# Refining a minibinder against a DUF1310 family protein

The binder covered an exposed strand edge near the C-terminus of a DUF1310 family protein from Streptococcus iniae, together with a nearby loop bearing a proline and a methionine. The strand offered free backbone groups for pairing, flanked by leucine and isoleucine side chains. All structures and binding outcomes described here were computational predictions rather than measurements.

Target sequence: MLIAVGIVIGGHKLQEKREYDQMVEIVESKEAKLVFEKTIFNIEPKAFKDGAIIQKYEINKDSIKQNPMGGINVTLIINNDKTLKIYSLLNRESDGKLVEILSIILCK

Starting 84-residue minibinder: SDDLPERFEFDLPGGARLTIAVDGNEAMVRLEPADGTPEEALRDPEVVEAVRDAFREVLPDVADEAFAYFVANGGRPIQFQIVD

Predicted complex (target, then binder):
């Protein structure tokens, strides 16, 4: 019984890692990069150029999780400044294209 | 992750349908017009008022702010994370 319990627990963690790795592959894909850049350009059209506010973004890999209503939650860190964040929800449209769904934090 | 999202569905003027799905501190909102785009549907004041009422019914603590973001985003799908 202890051996069987250990195997079940190990299997669950391995499945979670596989699911996480699959999400990371999507988030780090070329397709996702274009989506994130489009989102950033909608905020600041001259992003990444000299004089722009947004100079770079990084994916916060620890933020990557499955959204229970579908899609992948991921946080972008702007300018290596953890106080400057874009919260993103990636999903696929019916034509198979990856898009970003806007995600907003509201305080009660 | 333990329960399915609770879905609130509203039939709106013009045959549009609004869905607000709530799971814990998260909500996702989707507007499906009978035809055309969500932005076009939101040009009808009766649709706008019905959407506002739905936000007030489902998300009373943040309704006005959530509604404002939804309309500003053209009625496209949007997720809210609601914190204390």

The binder's fourth strand ran along this edge, with Gln79, Gln81 and Val83 making backbone hydrogen bonds to target Leu102, Ile104, Leu106 and Lys108. Its third helix covered target Ile104 and Leu106, while its second and third strands met target Pro68 and Met69. Each variant was built from and compared with the incumbent, the best design up to that point.

## Q79L/I82V

Binder Gln79 hydrogen-bonded to target Asn67, Asn73 and Ser103 and lay against Leu89, while binder Ile82 touched target Lys108. Replacing both left predicted binding essentially unchanged, and the starting design stayed. Leu79 lost the side-chain hydrogen bonds but kept the packing and backbone pairing, suggesting that nonpolar contact could compensate here. Val82 still reached target Lys108.

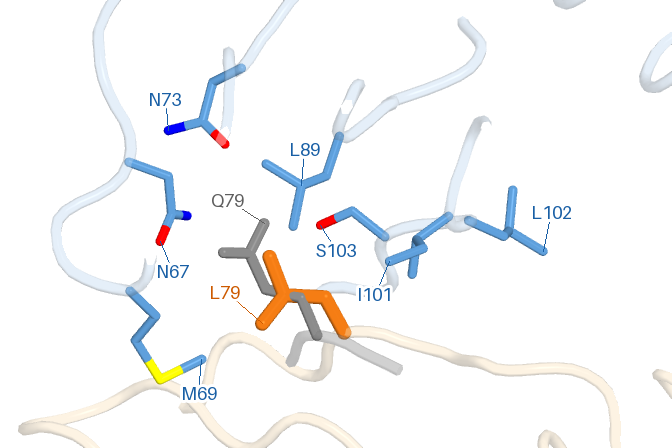
Q79L near target Asn67, Asn73, Leu89 and Ser103, with the old side chain gray, the new one orange and target residues blue. Dashes in these pictures mark polar contacts in a single prediction; only those that persist from model to model count as bonds in the text.

## A21R/D23H/V83E

On the binder's second strand, Ala21 touched target Met69 and Asp23 touched target Pro68; on the fourth, Val83 met target Ile105 and Cys107. The variant was predicted to bind more tightly and became the incumbent.

Arg21 added a hydrogen bond to the backbone of target Met69, and His23 contacted both loop residues. Glu83 kept its strand pairing but lost target Cys107. A fuller grip on the loop plausibly helped, although no replacement was tested alone.

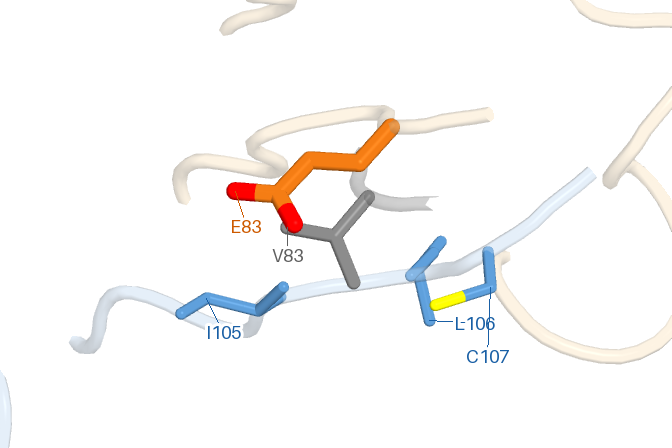
V83E beside target Ile105, Leu106 and Cys107.

## Q79E/E83V/D84Y

Binder Gln79 held its hydrogen-bond network, Glu83 touched target Ile105, and Asp84 formed a salt bridge with target Lys108. With these replacements, the modelled interface deteriorated sharply. No reliable arrangement of the complex emerged. Glutamate lacks glutamine's donor group and may have brought charge into an unsuitable setting, but its effect could not be separated from the others.

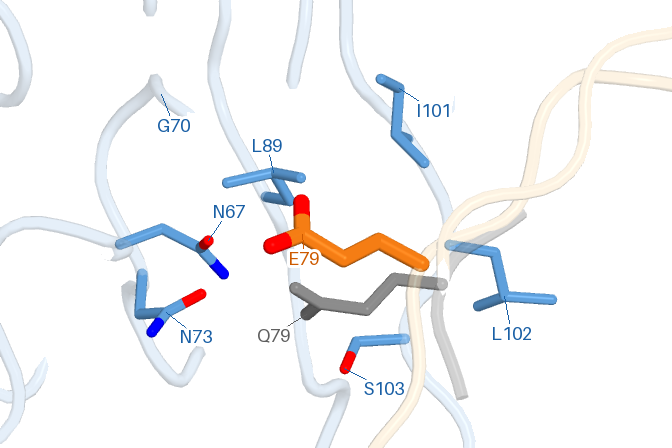
Q79E overlaid on the incumbent's pose, near target Asn67, Asn73, Leu89 and Ser103.

## E26T/I82Q

Glu26, on the binder's third strand, hydrogen-bonded to target Asn67, and binder Ile82 rested against target Lys108. This pair came out ahead in the prediction and was carried forward. Thr26 traded the hydrogen bond for contact with target Met69, while Gln82 stayed against target Lys108. Added packing around the methionine may have contributed; the gain came despite the loss of binder Asp84's salt bridge.

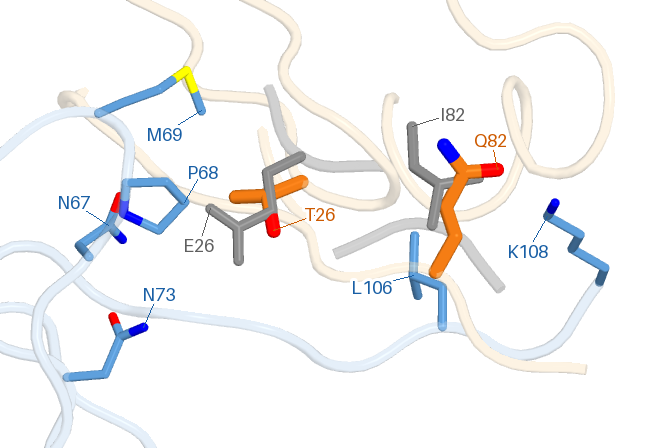
E26T/I82Q with target Asn67, Met69 and Lys108.

## R76K/E83Y

Binder loop residue Arg76 grazed target Asn42, and Glu83 lay against target Ile105. The prediction hardly moved, so the incumbent stood. Lys76 found no lasting partner, and Tyr83 reproduced the glutamate's contacts. Position 83 hydrogen-bonded through its backbone, which probably explained its tolerance of such a different side chain.

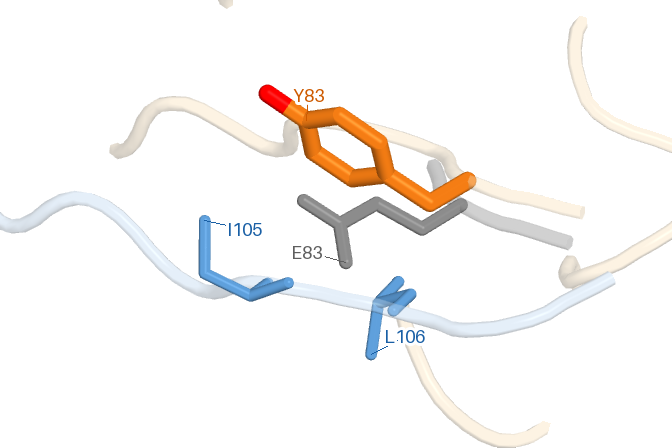
E83Y beside target Ile105 and Leu106.

## P77A

Pro77, in the loop before the binder's fourth strand, rested on target Ile101. Alanine made no appreciable difference to predicted binding and was not adopted. It only brushed the isoleucine, implying that this contact contributed little.

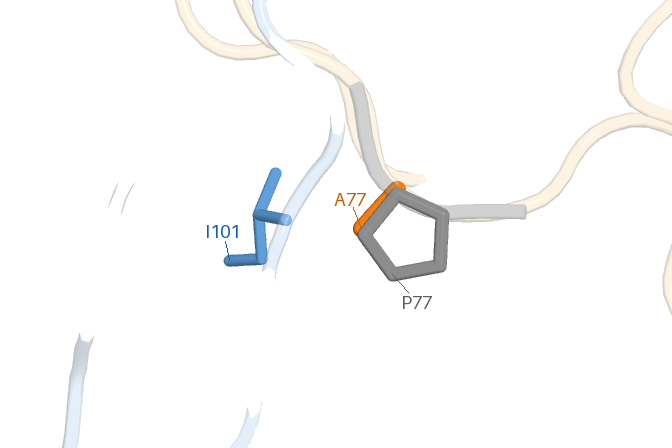
P77A next to target Ile101.

## A27G/F80L/D84V

Binder Phe80 lay against target Ile104 and Leu106, whereas Ala27 and Asp84 only skimmed target Met69 and Lys108, respectively. The combination was predicted to diminish binding greatly.

Leu80 kept the same partners, but binder Pro77 and Ile78 lost contact with target Ile101 and Leu102. Gly27 remained marginal, and Val84 had no stable contact. A smaller side chain at 80, or a flexible glycine within a strand, could have loosened the sheet.

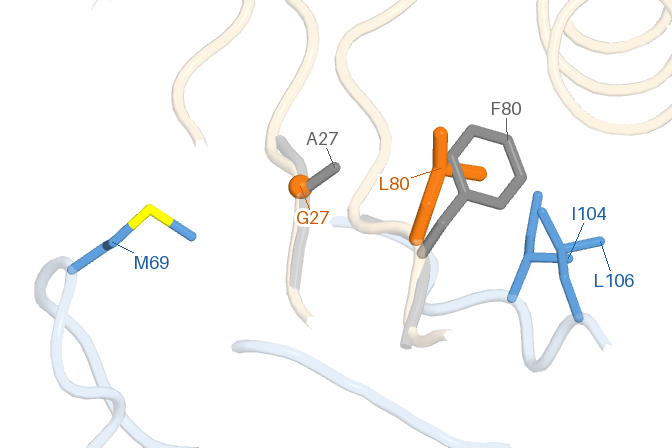
F80L and A27G with target Met69, Ile104 and Leu106.

## R21Y/E65R

Binder Arg21 contacted target Met69, and Glu65, on the binder's third helix, leaned on target Leu106. The variant fell far behind in the prediction. Tyr21 still touched the methionine, while Arg65 left the leucine and hydrogen-bonded to the backbone of target Cys107. That bond apparently could not offset what was lost at one or both positions.

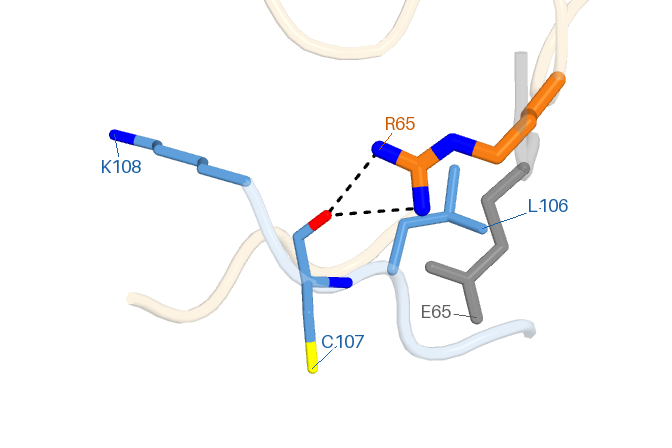
E65R near target Leu106, Cys107 and Lys108.

## M28A/Y69L/E83L

Binder Met28 touched target Met69 and Leu89, binder Tyr69 covered target Ile104 and Leu106, and Glu83 met target Ile105. Much weaker binding was predicted, and the binder could not be placed with confidence. Shrinking two large side chains probably removed cover from the target's hydrophobic surface, though the individual costs were unresolved.

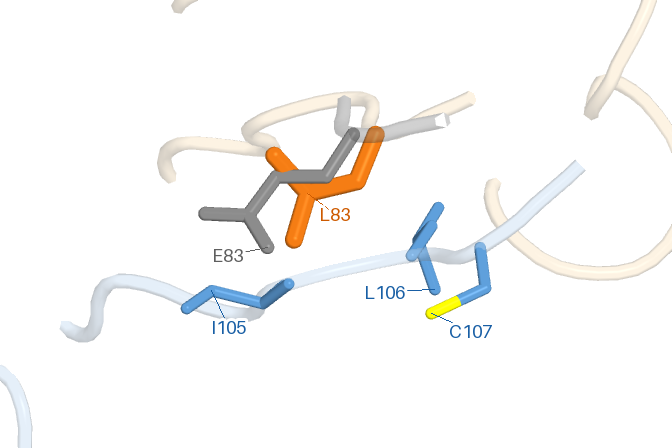
E83L beside target Ile105, Leu106 and Cys107.

## R21H/E65D

Binder Arg21 and Glu65, which contacted target Met69 and Leu106 respectively, were both shortened. The modelled interface deteriorated. His21 and Asp65 scarcely reached those partners. Because aspartate preserved the charge at 65, lost reach at either site was a reasonable explanation: the methylene groups of long charged side chains can also supply packing.

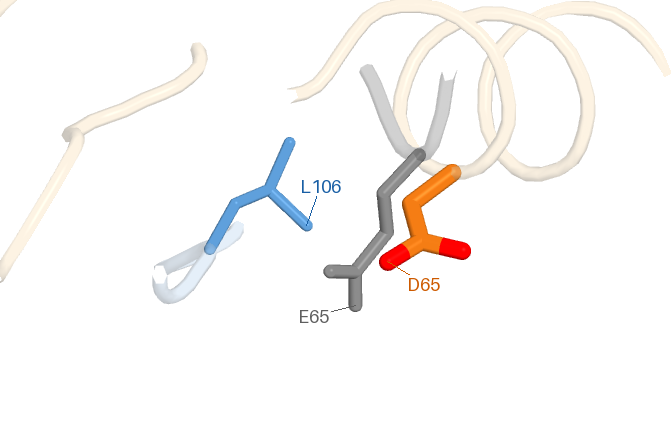
E65D next to target Leu106.

## T26G/E83F

Binder Thr26 sat against target Met69, and Glu83 against target Ile105. This variant was predicted to bind far more weakly and yielded no dependable pose. Since the similar tyrosine had been tolerated at 83, suspicion fell on the glycine, which removed a contacting side chain and generally favors strands less than threonine does.

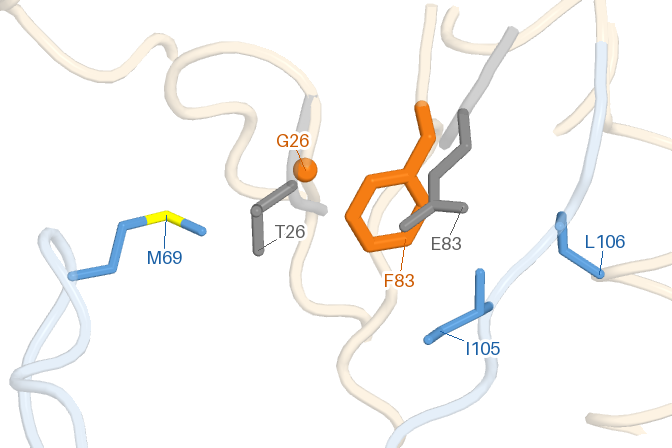
E83F and T26G overlaid on the incumbent's pose, with target Met69, Ile105 and Leu106.

## Q79T

Binder Gln79, hydrogen-bonded to target Asn67, Asn73 and Ser103, was next replaced alone. Predicted binding dropped steeply, leaving the binder's placement uncertain. Lost hydrogen bonds seemed an incomplete explanation, because leucine had been tolerated in an earlier background. Threonine, shorter and branched next to the backbone, may have failed to fill the space toward target Leu89.

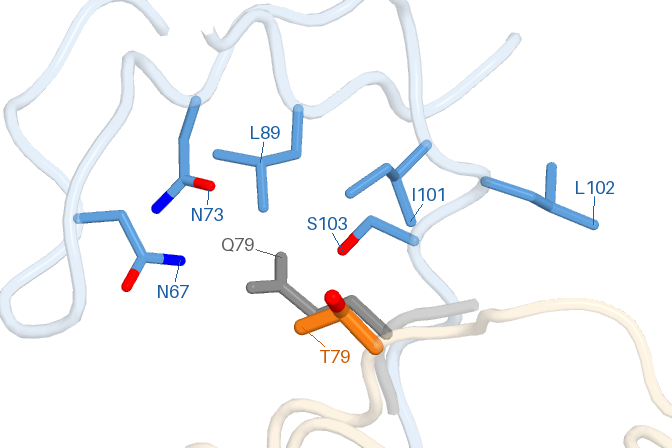
Q79T among target Asn67, Asn73, Leu89 and Ser103.

## M28I

Met28, on the binder's third strand, bridged target Met69 and Leu89. Isoleucine was predicted to boost binding, and this variant became the incumbent. Its partners were the same, so the contacts alone did not explain the gain. A less flexible, strand-favoring side chain may have presented a steadier hydrophobic surface.

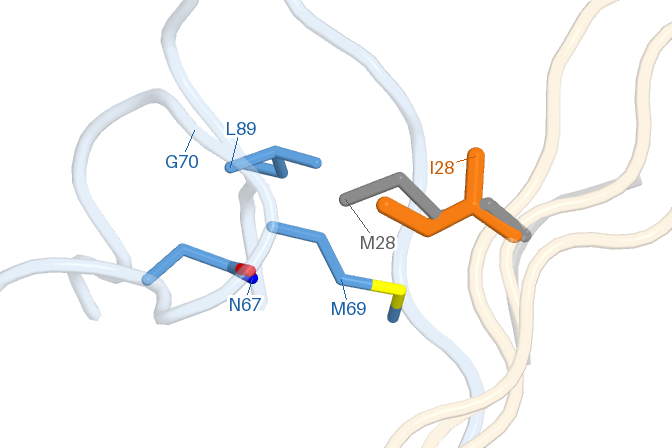
M28I with target Asn67, Met69, Gly70 and Leu89.

## I28F

The binder's new Ile28, lying against target Met69 and Leu89, was enlarged to phenylalanine. The variant came out behind in the prediction, and isoleucine stayed. Phe28 kept both partners and also reached target Ile101. The ring perhaps fitted less comfortably, despite touching more of the target.

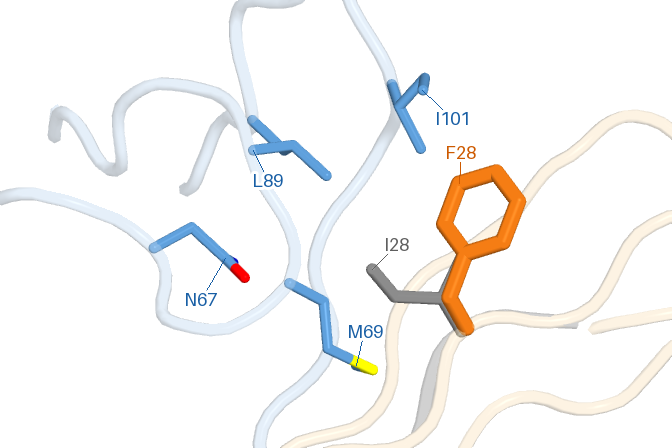
I28F with target Met69, Leu89 and Ile101.

## A34D

Ala34 occupied a binder loop with no persistent target contact. Predicted binding stayed level, and the incumbent was retained. Asp34 likewise touched nothing on the target, consistent with a position outside the interface.

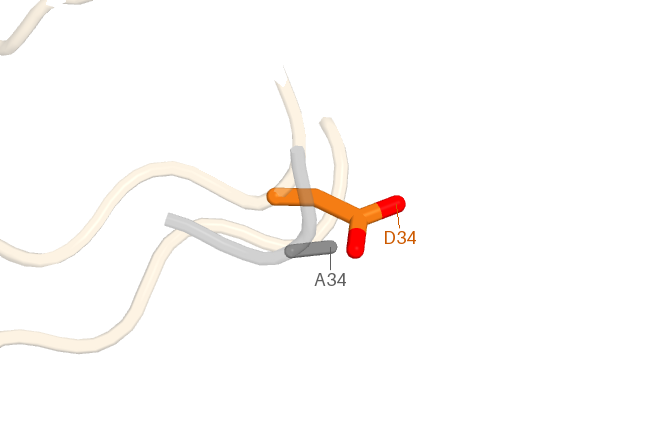
A34D, with no target residue close enough to be drawn.

## E65S/F80T

Binder Glu65 and Phe80 both contacted target Leu106, and the phenylalanine also covered target Ile104. The modelled interface deteriorated severely, with no trustworthy pose. Two small polar side chains probably left this hydrophobic patch poorly covered, although either replacement might have dominated.

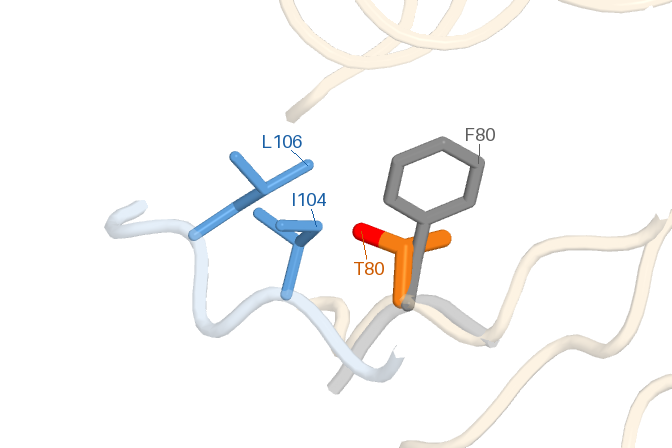
F80T overlaid on the incumbent's pose, beside target Ile104 and Leu106.

## I28E/E65N/Q79F

Binder Ile28 touched target Met69 and Leu89, Glu65 touched target Leu106, and Gln79 paired with target Leu102 and Ile104 alongside its side-chain bonds. Together, the replacements were predicted to diminish binding markedly.

The binder adopted a different pose: Glu28 had no stable contact, Asn65 hydrogen-bonded to target Asn67, and Phe79 paired with target Ile105. Charge at a hydrophobic site and added bulk at 79 may both have disfavored the original strand register.

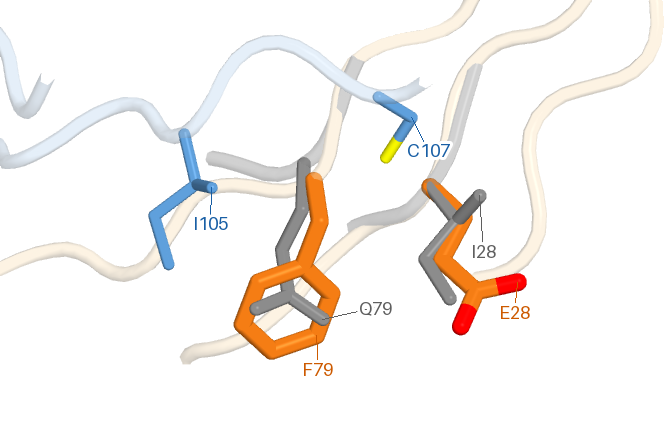
Q79F and I28E near target Ile105 and Cys107, with the incumbent overlaid on the variant's pose.

## E83R/D84E

At the binder's C-terminus, Glu83 contacted target Ile105 and Asp84 brushed target Lys108. The prediction was about even, and neither replacement was kept. Both new residues preserved the earlier contacts, suggesting that the charge at 83 mattered little.

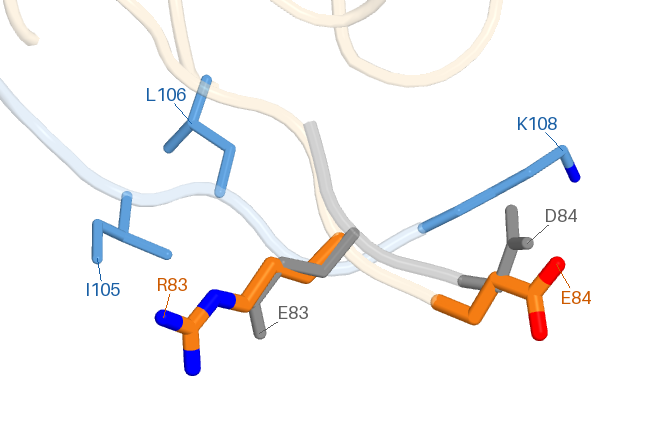
E83R/D84E beside target Ile105, Leu106 and Lys108.

## A21R/D23H/E26T/M28I/I82Q/V83E

The best design overall carried these six replacements. It was predicted to bind far more tightly than the starting design, with a confidently modelled interface.

Final sequence: SDDLPERFEFDLPGGARLTIRVHGNTAIVRLEPADGTPEEALRDPEVVEAVRDAFREVLPDVADEAFAYFVANGGRPIQFQQED

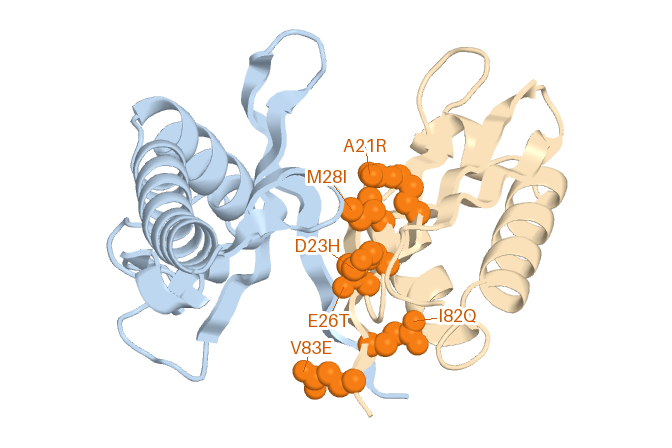
The final complex, with the target pale blue, the binder pale orange and side chains that differ from the start as orange spheres.

## What this target wanted from a binder

The predictions favored backbone pairing through binder positions 79, 81 and 83, supported by hydrophobic packing. Position 79 accepted glutamine or leucine, apparently for their reach, whereas 83 tolerated glutamate, tyrosine or arginine. Binder Phe80, Tyr69 and Glu65 covered the patch formed by target Ile104 and Leu106. Every variant that altered them fell behind, though always with other replacements present.

Around target Met69, the favored binder combined long Arg21, ring-bearing His23, compact Thr26 and hydrophobic Ile28, of which only Ile28 was shown to help on its own. The predictions argued directly against threonine at 79 and phenylalanine at 28. Less certainly, they discouraged glycine in the third strand, negative charge at 28 or 79, and smaller side chains over the target's hydrophobic edge.